Client: The target is Rpo5, a subunit of DNA-directed RNA polymerase. Its sequence is: MDGGKVVDVRKHVFVPEFRVLNDEEKKRILDKYNATEEQFPKIKRKDPMIAELNLKPGTLVEIVRDSPTAGKSVYYRVVIR

My starting nanobody is: QVQLVESGGGLVQAGGSLRLSCAASGFTISASFVYWYRQAPGKEREWVAAIYVATGRTRYADSVKGRFTISRDNAKNTVYLQMNSLKPEDTAVYYCNVIDLEDIFSDRDYWGQGTQVTVSA

Predicted complex (target, then binder):
């Protein structure tokens, strides 16, 4: 499959309720809401729910709540130390 | 009125079990992150377990893995911490912390009053 390379299984960690935004996606969200990153709620990089993702401070994460009664809701957090 | 009420603490012998409850009123925990922390006298507060109630995804501190189970009951608007195989080192005040996702720019951070767990040798 990968020509004998060792696959780092940690690269396949999946946290389905959090979508990690790259810098371009982050900029799009900030522009969409005419907002700065300081206006979003924060989440510590060591928060138990995201610690395994090893995210750098300043990363914007998207949280999706999919409710049978209320429909889909989207929330954002900025990772801090 | 918003309230978090922990209950279920008490005195138990080593090897025993307790079930803690974190009951919410004034808001629905179904979209909340719920964390259990504990603090022993003279020590810093430490994280124990977490659940994202919307998906049921759980996380545990290494010191309690295999012994503690966090769970939810949405009908009762309550999260539980089942603590089995208790050790004297588990003696602490246990706190429930709820992060309620309110909207895009805000959440609410609620803490209960704490419930004492004492594990005798």
């Amino acid at each position: 499959m990968d020509g004998g390379k060792v696959v780092d299984v940690r690269k396949h960690v999946f946290v389905p309720e959090f979508r990690v935004l790259n810098d371009e996606e982050k900029k799009r969200i900030l522009d969409k809401y005419n907002a700065t990153e300081e206006q979003f709620p924060k989440i510590k990089r060591k928060d138990p729910m995201i610690a395994e993702l090893n995210l750098k401070p300043g990363t914007l994460v998207e949280i999706v709540r999919d409710s049978p009664t209320a429909g889909k809701s989207v929330y954002y957090r900025v990772v801090i130390r | 009125q918003v309230q978090l009420v922990e209950s279920g603490g008490g005195l138990v012998q080593a090897g025993g079990s307790l079930r803690l409850s974190c009951a919410a009123s004034g808001f629905t925990i179904s979209a909340s992150f719920v964390y259990w922390y504990r603090q022993a006298p003279g020590k810093e507060r430490e994280w124990v377990a977490a659940i994202y109630v919307a998906t049921g995804r759980t996380r545990y501190a290494d010191s309690v893995k295999g012994r503690f189970t966090i769970s939810r009951d949405n009908a009762k608007n309550t999260v539980y911490l089942q603590m089995n195989s208790l050790k004297p080192e588990d003696t602490a005040v246990y706190y429930c912390n709820v992060i309620d996702l309110e909207d895009i720019f805000s959440d609410r951070d609620y803490w209960g009053q704490g419930t004492q767990v004492t594990v005798s040798a």

What is the site like?

Consultant: It spans strands, loops and helices, with hydrophobic patches flanked by charged residues. Every structure and binding outcome here is computed, not measured. Numbering runs sequentially along each chain, without an antibody scheme.

Client: The binder's Ser106, in CDR3, grazes target Pro41. Is Ser106Ile an upgrade?

Consultant: No, it is predicted to be more of a sidegrade, so the starting design stays. Isoleucine also only grazes Pro41, probably burying little of its extra surface.

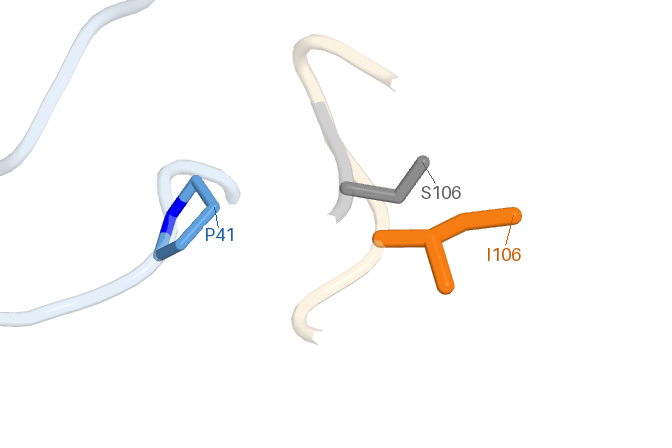
Ser106Ile beside target Pro41, with the old side chain gray, the new one orange and the target blue. Dashes in these pictures mark polar contacts in a single prediction; a bond that most other predictions lack is treated as absent in the text.

Client: Arg59 in CDR2 forms a salt bridge with target Glu52 and a hydrogen bond to the Pro48 backbone. What does Arg59Gly do to binding?

Consultant: It weakens predicted binding. Glycine merely brushes target Pro48 and Met49, and losing both polar links is the likely cost.

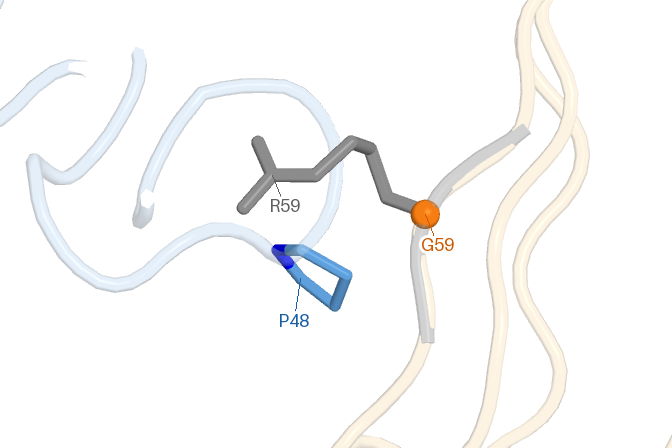
Arg59Gly near target Pro48, with the old binder laid onto the new pose.

Client: Ala31 in CDR1 rests on target Arg65. In CDR2, Ala50 skims target Pro48 and Met49, while Arg57 contacts target Val15, pairs with Glu17 and Glu52, and hydrogen-bonds to the Met49 backbone. Is binding enhanced by combining Ala31Asp, Ala50Met and Arg57Trp?

Consultant: No, it is predicted to be diminished. No reliable pose emerges, and the blame can't be assigned to any one mutation.

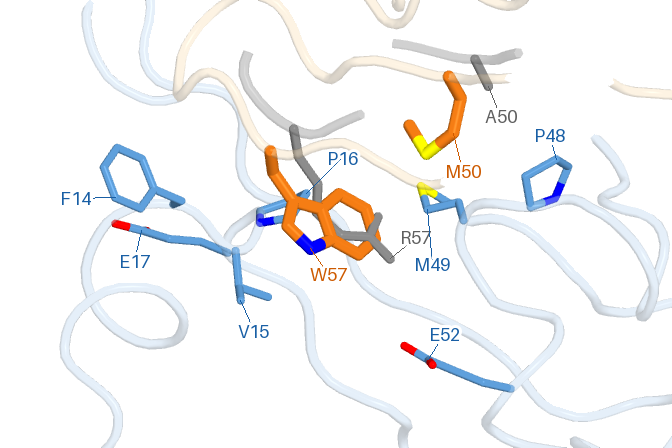
Arg57Trp and Ala50Met with target Val15, Glu17, Pro48, Met49 and Glu52.

Client: Arg108 in CDR3 has no lasting contact with the target. Is Arg108Ala an upgrade?

Consultant: Yes, a predicted upgrade, and it becomes the best design so far. Alanine makes no stable contact either. Elsewhere, binder Ala31, Phe33 and Tyr52 gain packing on target Tyr75, Ile43 and Ile63 respectively, while CDR3 loses some packing and a salt bridge. The benefit seems indirect.

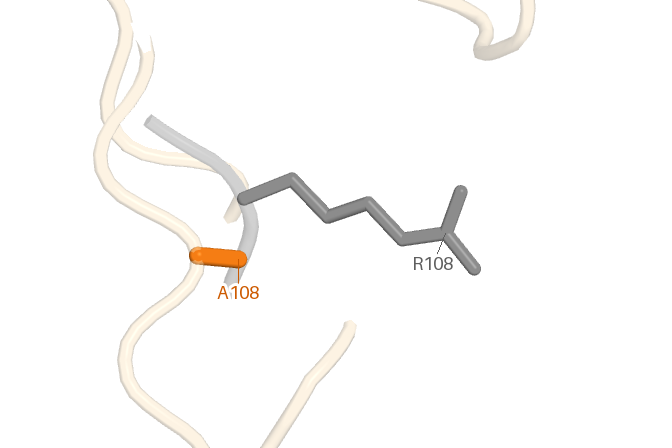
Arg108Ala, with no target residue near enough to draw.

Client: Phe33 in CDR1 now sits against target Phe18, Ile43, Met49 and Ile63. What does Phe33Asn do to binding?

Consultant: It greatly weakens modelled binding, leaving no dependable pose. A small polar amide probably cannot replace a ring on that hydrophobic patch.

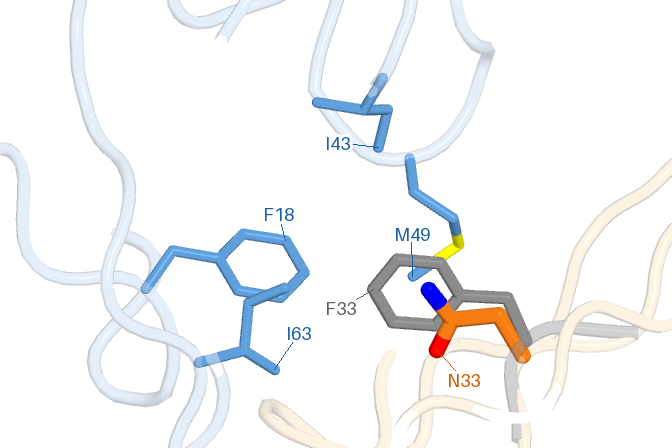
Phe33Asn laid onto the earlier pose, with target Phe18, Ile43, Met49 and Ile63.

Client: Binder Arg59 still pairs with target Glu52. Is binding enhanced by the Arg59Pro variant?

Consultant: No, diminished in the prediction. Proline lies against target Pro48 and Met49 but, like glycine, gives up the salt bridge, which suggests the charge matters.

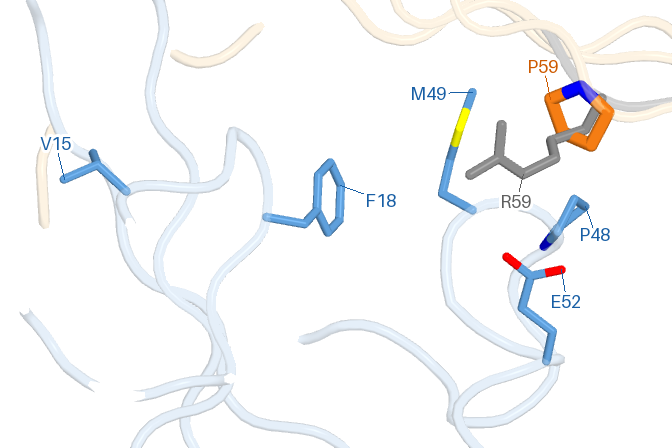
Arg59Pro with target Val15, Phe18, Pro48, Met49 and Glu52.

Client: Back at binder Phe33 on its hydrophobic patch, is Phe33Asp an upgrade?

Consultant: No, a large predicted downgrade, with no trustworthy pose. Aspartate removes the ring and would put a charge among nonpolar side chains, both likely to be costly.

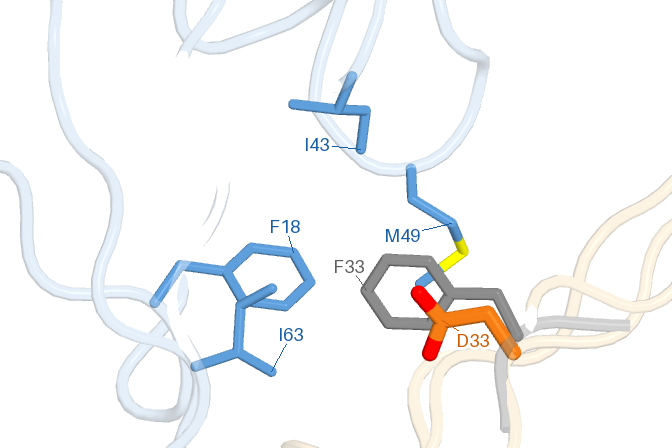
Phe33Asp laid onto the earlier pose, with target Phe18, Ile43, Met49 and Ile63.

Client: Tyr52 in CDR2 contacts target Glu17, Ile63 and Val64, and hydrogen-bonds to the Val64 backbone. What does Tyr52Leu do to binding?

Consultant: It sharply weakens computed binding. Leucine reaches target Met49 and Ile63 but cannot make that hydrogen bond. Binder Phe33 also loses target Phe18, and binder Thr55 loses its bond to target Glu17, so the tyrosine may help position its neighbours.

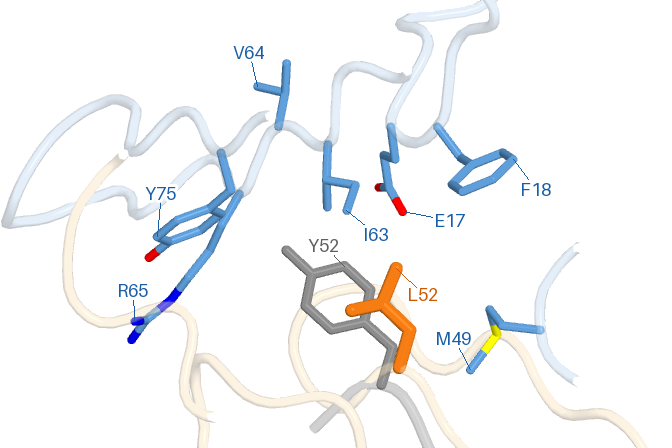
Tyr52Leu with target Glu17, Phe18, Met49, Ile63 and Val64.

Client: Ile99 in CDR3 lightly touches target Asp47 and Arg77. Is binding enhanced by the Ile99Asn variant?

Consultant: Yes, predicted binding is enhanced, and the mutation joins Arg108Ala in the best design so far. Asparagine only brushes Arg77, while binder Phe105 regains target Ala35 and Gln39. Perhaps the loop settles more favorably.

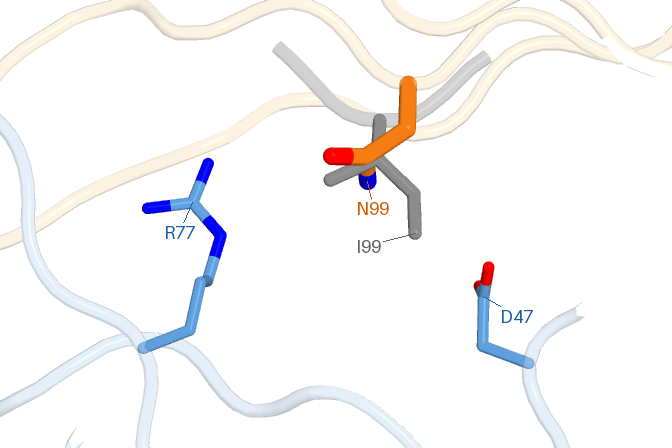
Ile99Asn with target Asp47 and Arg77.

Client: Tyr35 in CDR1 hydrogen-bonds to target Asp47 and lies against it, Pro48 and Met49. Is Tyr35Lys an upgrade?

Consultant: No, a steep downgrade in the model, with the pose left uncertain. Lysine could in principle pair with Asp47, but probably cannot reproduce the ring's flat packing.

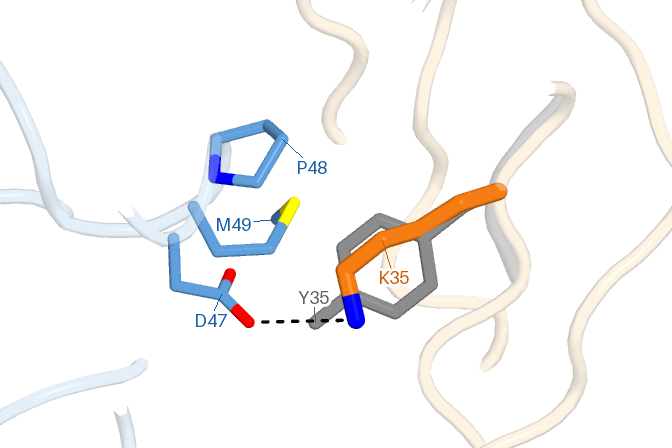
Tyr35Lys with target Asp47, Pro48 and Met49.

Client: Binder Tyr35 holds that target loop. In CDR3, Leu101 meets target Ile63 and Tyr75, and Phe105 meets target Tyr33, Ala35, Gln39 and Phe40. What do Tyr35Trp, Leu101Ile and Phe105Tyr together do to binding?

Consultant: They are predicted to weaken it severely, and no clear pose results. These conservative changes may disturb close fits, but their effects can't be separated.

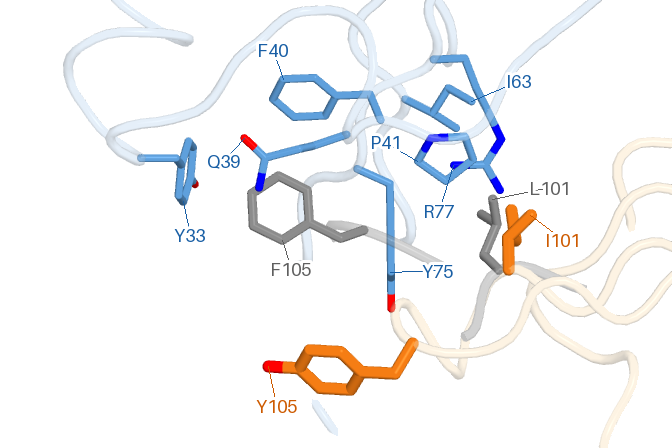
Phe105Tyr and Leu101Ile laid onto the earlier pose, with target Tyr33, Gln39, Phe40, Ile63 and Tyr75.

Client: Binder Arg57 now contacts target Val15 and forms a salt bridge with Glu17. Is binding enhanced by the Arg57Val variant?

Consultant: No, expected binding is diminished. Valine finds target Met49, which apparently doesn't repay the lost charge pair.

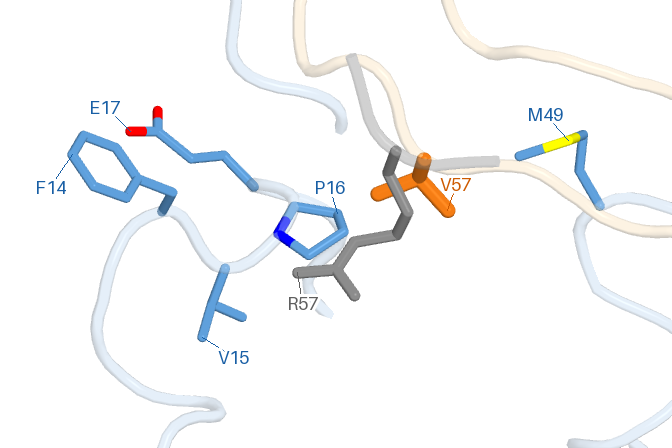
Arg57Val with target Val15, Glu17 and Met49.

Client: Binder Ser106 still just reaches target Pro41. Is Ser106Asp an upgrade?

Consultant: No, a predicted downgrade. Aspartate skims target Pro41 and Arg77 without forming a salt bridge. Unlike the tolerated isoleucine, it adds a charge, which may lose some hydration for little return.

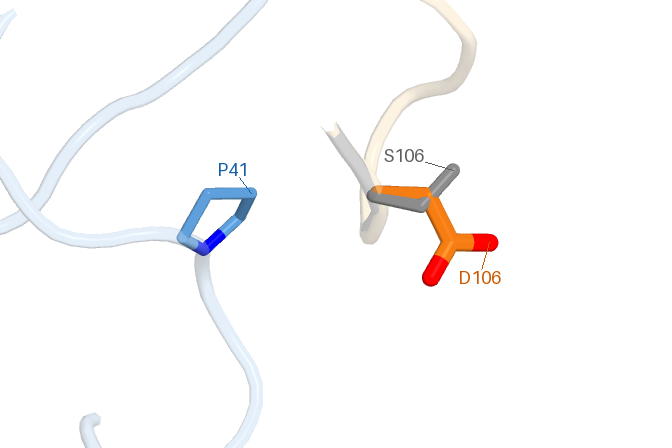
Ser106Asp beside target Pro41.

Client: Binder Asn99 has only faint contact with target Arg77. What does Asn99Thr do to binding?

Consultant: It weakens predicted binding drastically. Threonine keeps that faint contact and CDR3 gains backbone hydrogen bonds, but binder Phe105 and Asp107 lose packing on target Gln39 and Arg77 respectively. The contacts hardly explain so large a drop. Threonine, like isoleucine, branches next to the backbone, which might not suit this loop.

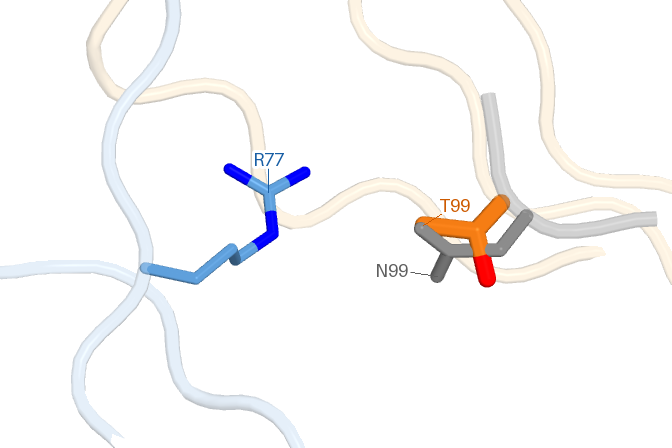
Asn99Thr beside target Arg77.

Client: Binder Ile51 in CDR2 grazes target Met49, and Asp100 in CDR3 grazes target Arg77. Binder Tyr52 holds target Glu17, Ile63 and the Val64 backbone. Is binding enhanced by Ile51Pro, Tyr52Ala and Asp100Gly together?

Consultant: No, it is greatly diminished in the model, and the pose moves. Proline rests on target Met49 and glycine's backbone bonds to target Tyr75, but alanine makes only glancing contacts. Losing the tyrosine is a plausible cause, though it isn't isolated here.

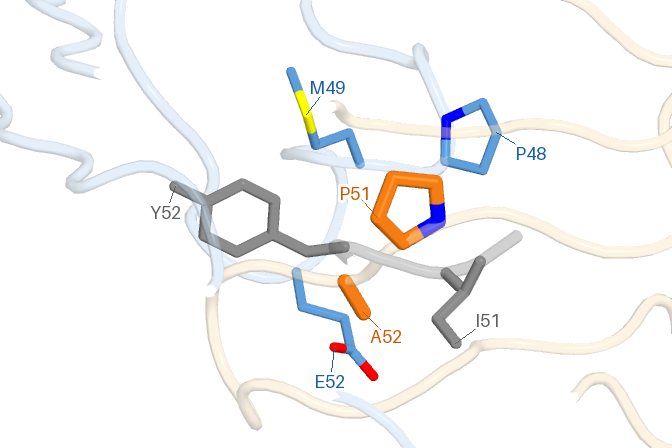
Tyr52Ala and Ile51Pro with target Pro48, Met49 and Glu52, the old binder laid onto the new pose.

Client: Binder Thr55 in CDR2, Asn99 and Ser106 lightly touch target Glu17, Arg77 and Pro41 respectively. Is combining Thr55Tyr, Asn99Val and Ser106Tyr an upgrade?

Consultant: No, a computed downgrade. Tyr55 spreads over target Glu17, Val64 and Arg65, Val99 has no lasting contact, and Tyr106 only brushes Pro41. Valine also branches next to the backbone, but any of the three could be responsible.

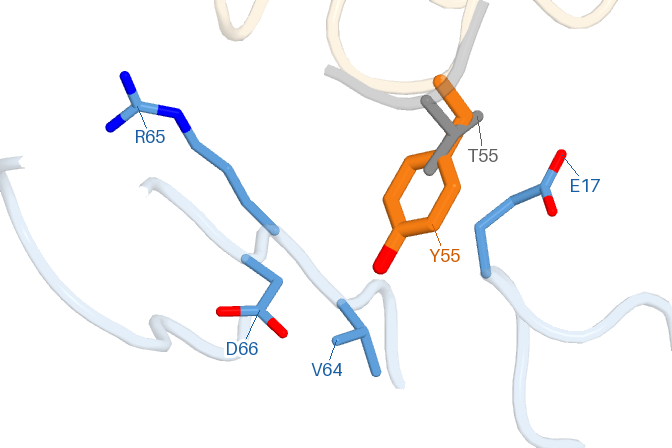
Thr55Tyr with target Glu17, Val64, Arg65 and Asp66.

Client: Ile29 in CDR1 makes no stable target contact. Binder Leu101 meets target Ile63 and Tyr75, and binder Asp107 touches target Pro41 and forms a salt bridge with Arg77. What do Ile29Leu, Leu101Phe and Asp107Gln do to binding?

Consultant: They strengthen predicted binding, and all three are kept. Leu29 still makes no stable contact, while Phe101 keeps the leucine's partners and adds target Arg77. Gln107 stays against Pro41 and Arg77, trading the salt bridge for hydrogen bonds to Arg77 and the target's Lys42 backbone. The larger ring and new bonds plausibly help, but the credit belongs to the set.

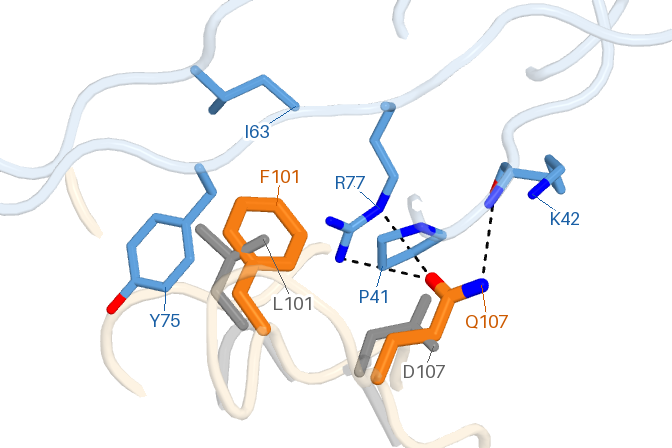
Asp107Gln and Leu101Phe with target Pro41, Lys42, Ile63, Tyr75 and Arg77.

Client: Which design is best overall?

Consultant: The one carrying Ile29Leu, Ile99Asn, Leu101Phe, Asp107Gln and Arg108Ala. It is predicted to bind far better than the start, with a confidently modelled interface: QVQLVESGGGLVQAGGSLRLSCAASGFTLSASFVYWYRQAPGKEREWVAAIYVATGRTRYADSVKGRFTISRDNAKNTVYLQMNSLKPEDTAVYYCNVNDFEDIFSQADYWGQGTQVTVSA

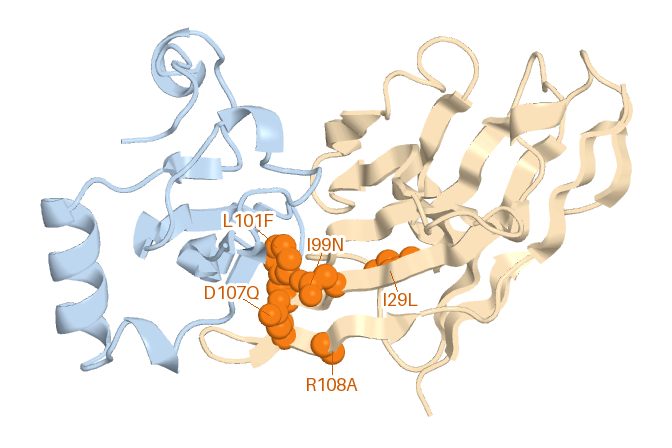
The final complex, with the target pale blue, the binder pale orange and the changed side chains as orange spheres.

Client: So what does this target want from a binder?

Consultant: The predictions favor an aromatic core on the binder: Phe33 on target Phe18, Met49 and Ile63, Tyr35 bonded to target Asp47, and Tyr52 bonded to the target's Val64 backbone. Alongside, they favor arginines at binder positions 57 and 59, facing target Glu17 and Glu52.

In CDR3, the favored design lays hydrophobic Ile104 and Phe105 against target Tyr33 and Phe40, and sets a ring at 101 and an amide at 107 around target Arg77. Asparagine at 99 and alanine at 108 are favored despite little or no contact.

The predictions argue against small polar residues at binder position 33, lysine at 35, leucine at 52, threonine at 99, aspartate at 106, and giving up either CDR2 arginine for a nonpolar contact.